# A minibinder against 2-amino-4-hydroxy-6-hydroxymethyldihydropteridine pyrophosphokinase

The target was 2-amino-4-hydroxy-6-hydroxymethyldihydropteridine pyrophosphokinase from Spirochaetota.

Target sequence: MSSRGMSIVWLGLGTNIGDRLSHIESAIERLIPVLENISRAGLYETAPRDFLDQADFLNTVVRGETDLSPLELLYVLHEVESKGGRDRAKLPGTPLKGPRTIDIDILLYDNICSTFTGDDGGSLTIPHISMHQRLFVLKPLLDLDSEMKDPTDGVLWRYKASQIGDQRVKLYKR

Starting binder: MEFERIFNRIKQALSFGKSEEQIREAFREALFVFRLRASRRGAPEITDEDFERMLDEALEELSR

In silico complex, binder last:
Amino acid sequence: MSSRGMSIVWLGLGTNIGDRLSHIESAIERLIPVLENISRAGLYETAPRDFLDQADFLNTVVRGETDLSPLELLYVLHEVESKGGRDRAKLPGTPLKGPRTIDIDILLYDNICSTFTGDDGGSLTIPHISMHQRLFVLKPLLDLDSEMKDPTDGVLWRYKASQIGDQRVKLYKR
Amino acid sequence: MEFERIFNRIKQALSFGKSEEQIREAFREALFVFRLRASRRGAPEITDEDFERMLDEALEELSR
């Protein structure tokens, strides 16, 4: 339970473009002004799929505490994602709206289960709608707290992770 | 925007080994979010001068 007007949030970070570690570190730096007590899980890499060669994703989870509401936090995360793209777009000949260098998802926000609609019509669902099926989320999440339960049904996230087949997710770096 | 929270977050950044320059840059990038939040809540506008003074005060105190 947050006791100082602070909520505990869990963010999924991922990138598959360029200097992946640098993109994750830069994203966390941009979050320092809005998060306290930041903890980062290990970094996980998803191996390429056999028939569609995409660059390997590097993923992690960040836990922190914030006084921002879910929609205020979402706004900040969108700005962090956009800043990464804008920094790339400063290069000569680069399109202004180039691909994002970082993806950031709100996974959990305290123990709430809700859907929020922003002023721009975008929606935010917490817990993240797909995290229960994604080892690249659940493995780093469980690094930070192996006893966490899904607030929608009270089931341990580690049990849900154990029910997922091989997704080629391996620890890249602590 | 509460000084105590800004102070704690600067302290956190220093513990991560960030320089004062890196900290100032991160907080300046976030200033526009702090302003938007203040506006939505009917709080007074955060001036550049007050914001920079707050950063200066926190960094000075944490350097002692």

Every structure here was predicted, and every binding outcome was computed from those structures rather than measured.

## The far end of helix 2

With Phe32→Glu in place, the binder was predicted to outperform the starting design. The phenylalanine, in helix 2, had rested against target Tyr75 and Glu79, whereas the glutamate found no lasting partner. Losing that packing does not explain a gain, though a polar residue may have suited this edge better. The mutant became the incumbent.

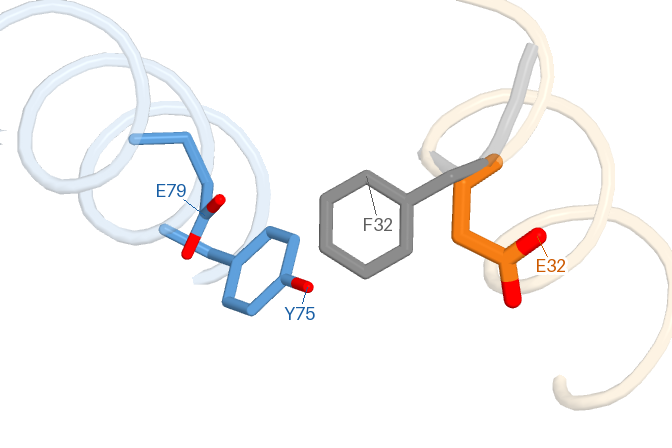
Phe32→Glu beside target Tyr75 and Glu79, with the old side chain gray, the new one orange and target residues blue. Only one of the repeated predictions is pictured each time, with dashes for its possible hydrogen bonds; the text follows the consensus of the predictions, so the two can differ.

Ser39→Arg was computed to be neutral for affinity. Neither side chain engaged the target from this spot late in helix 2, and the incumbent stayed.

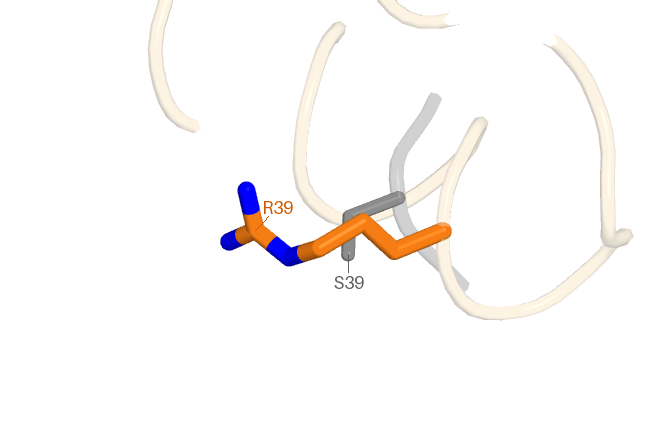
Ser39→Arg, with no target residue near enough to draw.

## The amino terminus and the contacts around target Asp67

With Met1→Ser applied, predicted binding was greatly reduced. The methionine, ahead of helix 1, had made no stable contact with the target, yet the mutant could not be placed with confidence. The contacts offer no explanation, and the change was dropped.

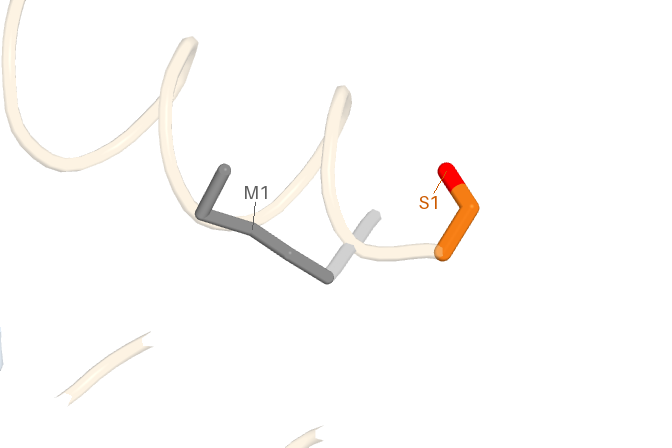
Met1→Ser laid onto the earlier design's pose, with no target residue near enough to draw.

When the binder carried Arg5→Ser, its predicted affinity fell. From helix 1, the arginine had formed a salt bridge with target Asp67, packed against Met6 and Asp67, and hydrogen-bonded to the backbone of Arg4. Serine managed only a hydrogen bond to target Glu36, probably lacking the reach and charge to hold Asp67. Arginine stayed.

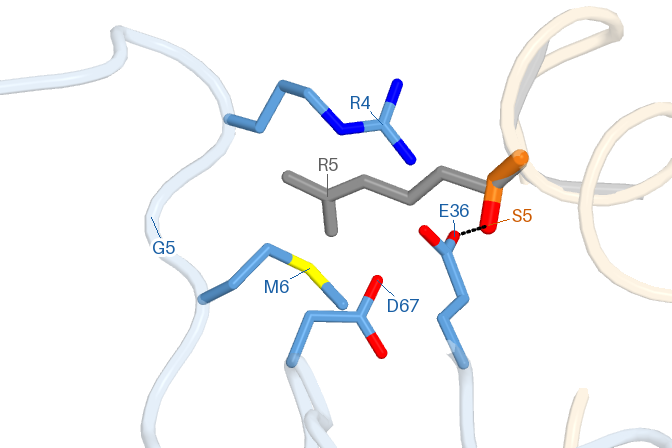
Arg5→Ser with target Arg4, Met6, Glu36 and Asp67.

Arg37→Lys left predicted affinity essentially unaltered. This helix 2 arginine had packed and formed salt bridges with target Asp67 and Glu72, while hydrogen-bonding to the Asp67 backbone. Lysine kept only the Asp67 salt bridge, suggesting that positive charge supplied most of what mattered. The incumbent was retained.

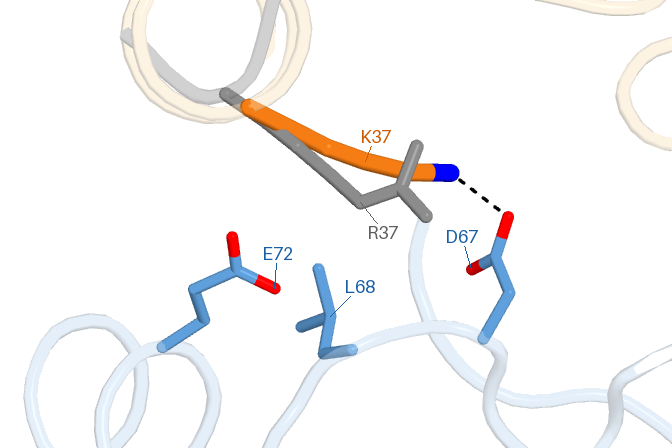
Arg37→Lys with target Asp67, Leu68 and Glu72.

## Along helix 2

With Leu36→Val in place, the binder roughly matched the incumbent in the predictions. The shorter valine gave up leucine's contact with target Tyr75, and elsewhere binder Arg5 came near the like-charged target Arg4. The Tyr75 contact seemed dispensable, but the change was not adopted.

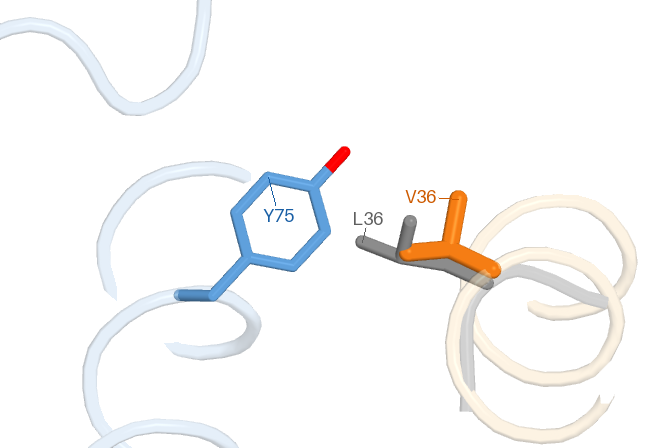
Leu36→Val with target Tyr75.

Ala26→Tyr came out as affinity-enhancing in the model. Alanine had touched only target Pro33; tyrosine lay across Glu29, Arg30 and Pro33 and hydrogen-bonded to that glutamate. Binder Glu25 also gained a salt bridge to target Arg30, while binder Arg5 left target Met6. The ring probably helped by covering more of the target helix, and this mutant became the incumbent.

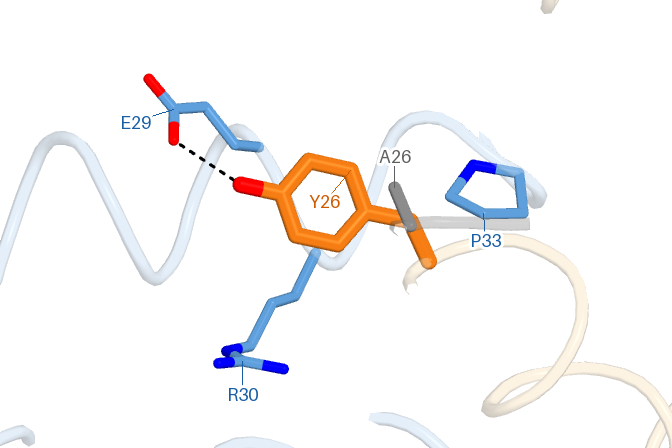
Ala26→Tyr with target Glu29, Arg30 and Pro33.

With Tyr26→Ser applied, modelled binding was reduced. Serine hydrogen-bonded to the backbone of target Glu29, but the ring's packing disappeared, as did the salt bridge from binder Glu25. Binder Arg5 returned to target Met6. A hydrogen bond apparently could not replace the covered surface, so tyrosine remained.

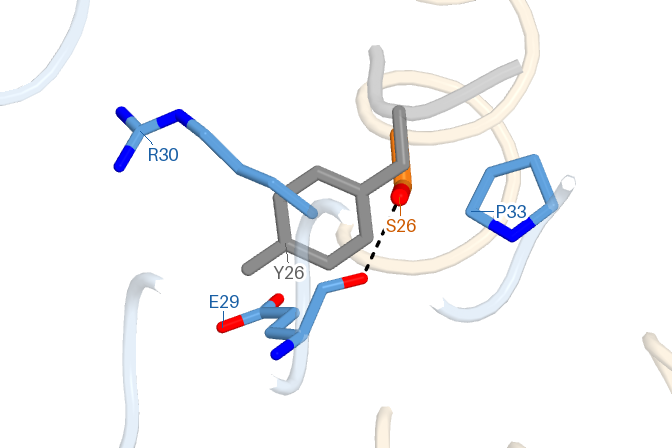
Tyr26→Ser with target Glu29, Arg30 and Pro33.

## Around target Ile32 and Pro33

When the binder carried Phe27→Met, its expected affinity fell steeply. Both side chains reached target Pro33 from helix 2, but binder Arg5 lost its hydrogen bond to target Arg4 and its packing on Asp67, and binder Arg9 left target Val34. Binder Gln12 picked up contacts with target Ile32. The rigid ring may have seated the helices in a way flexible methionine could not, and it was kept.

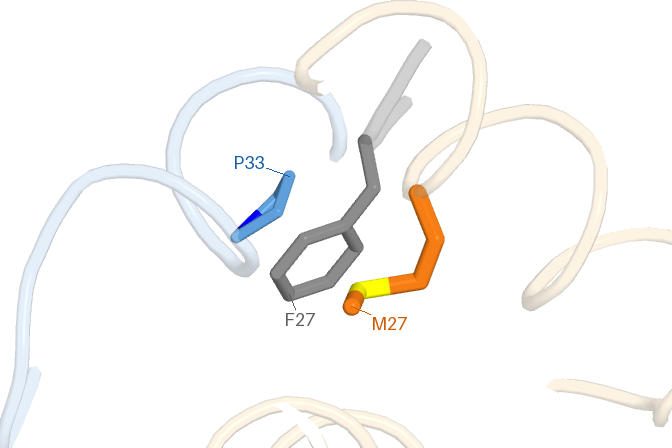
Phe27→Met with target Pro33.

Ala13→Glu severely compromised predicted affinity. Like the alanine, the glutamate touched target Ile32 from helix 1, but the binder shifted. Its Ile10 moved onto target Ile32 and Pro33, and its Arg5 abandoned target Arg4 and Asp67 for Glu36. A larger, charged group probably fitted poorly against this hydrophobic patch, and the change was discarded.

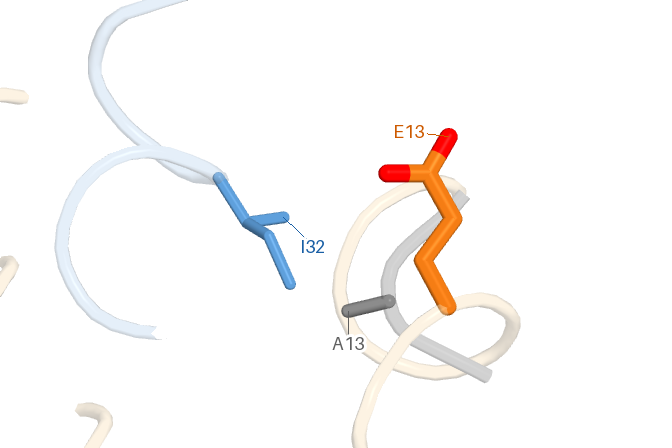
Ala13→Glu with target Ile32.

With Phe27→Trp + Glu29→Lys in place, the binder was predicted to fall far short of the incumbent. Phe27 had lain against target Pro33, while binder Glu29 had paired with target Arg30 and touched Lys83. The mutant had no reliable placement and was set aside. Crowding by the indole or repulsion of the lysine could have been responsible, but the two were not separated.

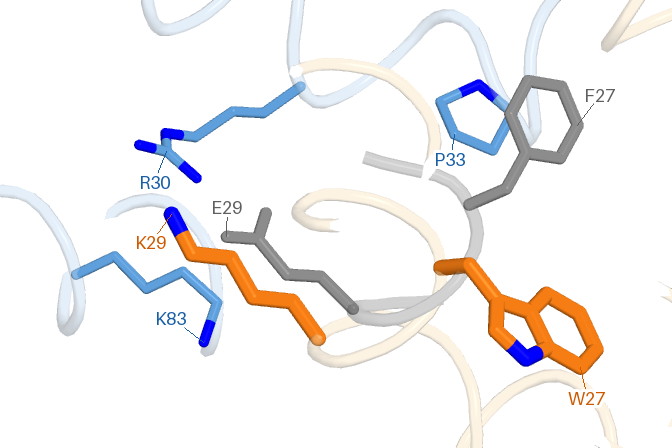
Phe27→Trp + Glu29→Lys laid onto the earlier design's pose, with target Arg30, Pro33 and Lys83.

Tyr26→Lys was computed to be strongly affinity-reducing. Where tyrosine had covered target Glu29, Arg30 and Pro33, lysine yielded no trustworthy arrangement of the complex. Losing the ring while bringing positive charge near Arg30 is a plausible cause. The incumbent stood.

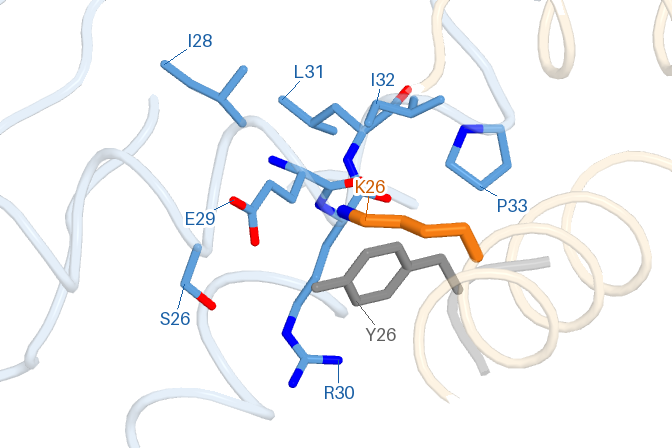
Tyr26→Lys laid onto the earlier design's pose, with target residues including Glu29, Arg30 and Pro33.

With Ala13→Phe applied, predicted binding dropped sharply. Alanine had nestled against target Ile32, and the mutant could not be positioned with any certainty. Since a charged and a hydrophobic replacement both fared badly, size was the likely shared problem. Alanine stayed.

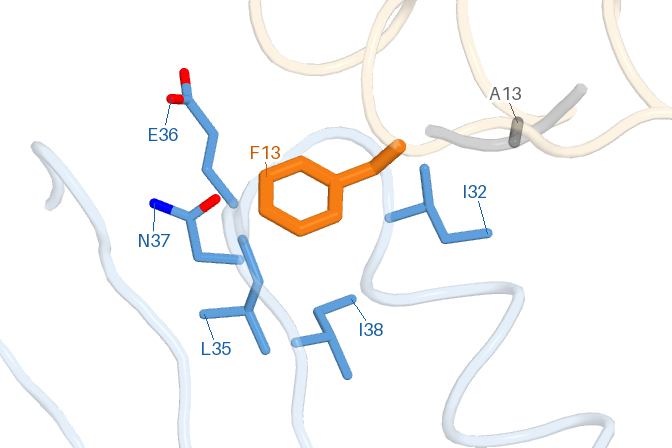
Ala13→Phe laid onto the earlier design's pose, with target Ile32, Leu35, Glu36, Asn37 and Ile38.

## Facing target Tyr75 and Val76

When the binder carried Phe7→Lys + Val33→Ile, its predicted affinity rose. Position 7, in helix 1, had no persistent target contact either way. In helix 2, valine had touched target Leu68, Tyr75 and Val76, and isoleucine exchanged Leu68 for Glu72. Binder Arg5 regained target Met6, while binder Glu25 and Leu36 lost target Arg30 and Tyr75, respectively. Isoleucine may have filled the site better, but neither change was tested alone. Both entered the incumbent.

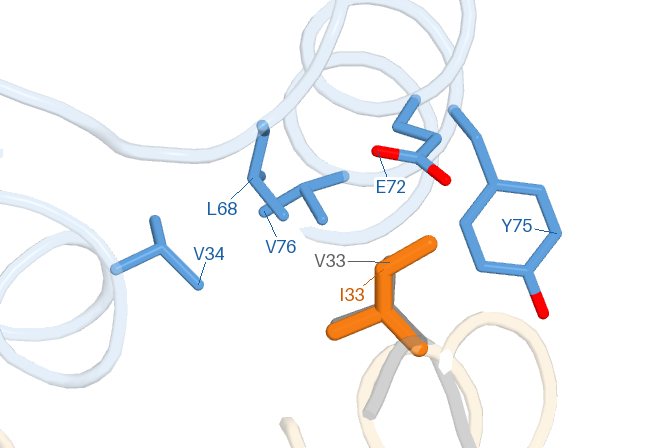
Val33→Ile with target Val34, Leu68, Glu72, Tyr75 and Val76.

Met1→Ser + Ile33→Ala compromised modelled affinity. Position 1 remained unengaged, and alanine kept target Val76 but lost Glu72 and Tyr75. Binder Arg5 and Arg9 shed some packing, although binder Gln12 and Leu36 gained contacts with target Ile32 and Glu72, respectively. An underfilled site is plausible, but Met1→Ser had already been harmful alone, so alanine cannot simply take the blame. Neither was kept.

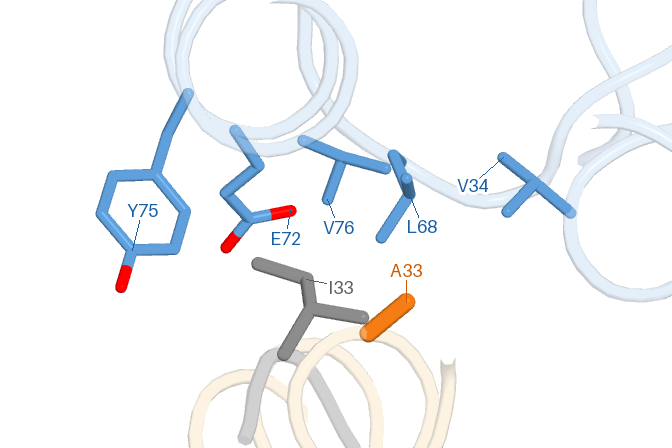
Ile33→Ala with target Val34, Leu68, Glu72, Tyr75 and Val76.

## Beside target Glu29

With Lys18→Leu in place, the binder was predicted to surpass the incumbent. In the loop between helices 1 and 2, leucine preserved lysine's packing on target Glu29 without the salt bridge. Binder Tyr26 lost its hydrogen bond and its contact with target Pro33, and binder Glu29 lost a salt bridge to target Lys83. These losses do not account for the gain, though exposed ion pairs often contribute little. Leucine was carried forward.

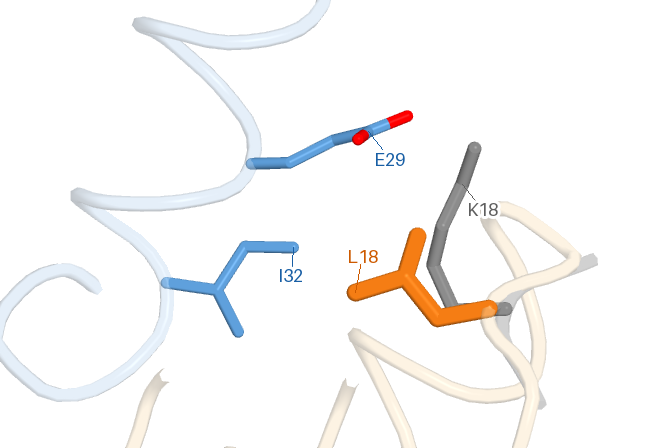
Lys18→Leu with target Glu29 and Ile32.

Tyr26→Gln registered as affinity-reducing in the predictions. Tyrosine had still packed against target Glu29 and Arg30, whereas glutamine touched only Arg30. This again pointed to the value of a broad ring, and tyrosine was retained.

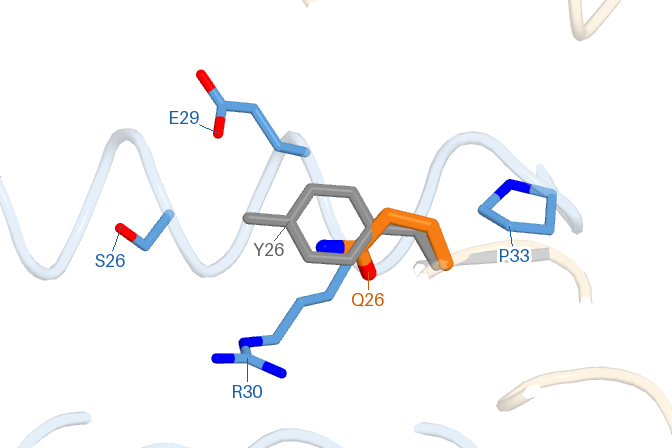
Tyr26→Gln with target Ser26, Glu29, Arg30 and Pro33.

## Helix 1 against the target loop

With Arg9→Lys applied, computed binding was reduced. Arginine had bridged target Glu36 and Asp67, hydrogen-bonded to the Pro33 backbone, and packed on Pro33, Val34 and Glu36. Lysine kept the Glu36 salt bridge and Pro33 packing but bonded to the Leu35 backbone instead. Binder Arg5 lost target Asp67 and binder Gln12 lost target Leu35, and new contacts from binder Leu18, Glu25 and Ile33 did not compensate. The branched guanidinium group probably organized this network better than an amine could, and arginine stayed.

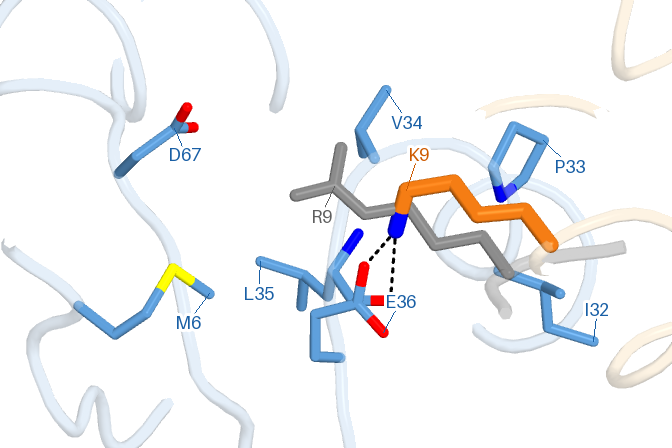
Arg9→Lys with target residues including Pro33, Val34, Leu35, Glu36 and Asp67.

## The whole interface

The best design combined Phe7→Lys + Lys18→Leu + Ala26→Tyr + Phe32→Glu + Val33→Ile. It was predicted to bind far better than the start, with a confidently modelled interface.

Final binder: MEFERIKNRIKQALSFGLSEEQIREYFREALEIFRLRASRRGAPEITDEDFERMLDEALEELSR

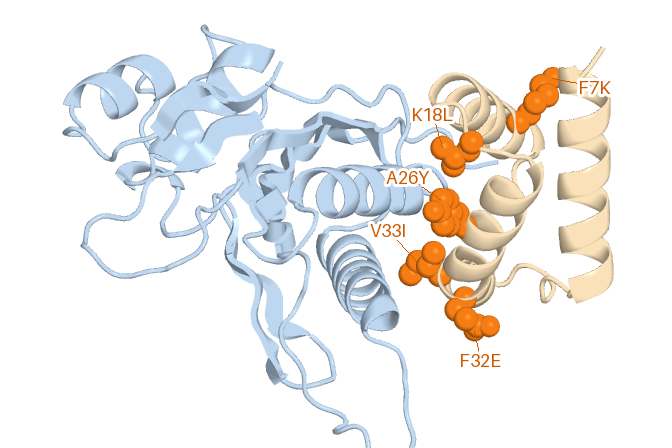
The final complex, with the target pale blue, the binder pale orange and side chains that differ from the start as orange spheres.

The predictions favored a close hydrophobic fit around target Ile32 and Pro33, with a small alanine at binder position 13 and phenylalanine at 27. Binder Phe16, Ala30 and Phe34 completed this patch, and Gln12 bonded to the neighboring target backbone, though none of these was varied. At the margins, the preferred binder had an aromatic ring at 26, leucine at 18 and, less certainly, isoleucine at 33.

The target's acidic Glu36, Asp67 and Glu72 were met by positive side chains: arginine at binder positions 5 and 9, arginine or lysine at 37, and the untested Arg40. Packing from binder positions 32 and 36 appeared expendable. The predictions argued against enlarging the binder's Ala13, replacing its Phe27, exchanging its Tyr26 for a nonaromatic polar residue, shortening its Arg5 or Arg9, and, for reasons the contacts did not reveal, putting serine in place of its Met1.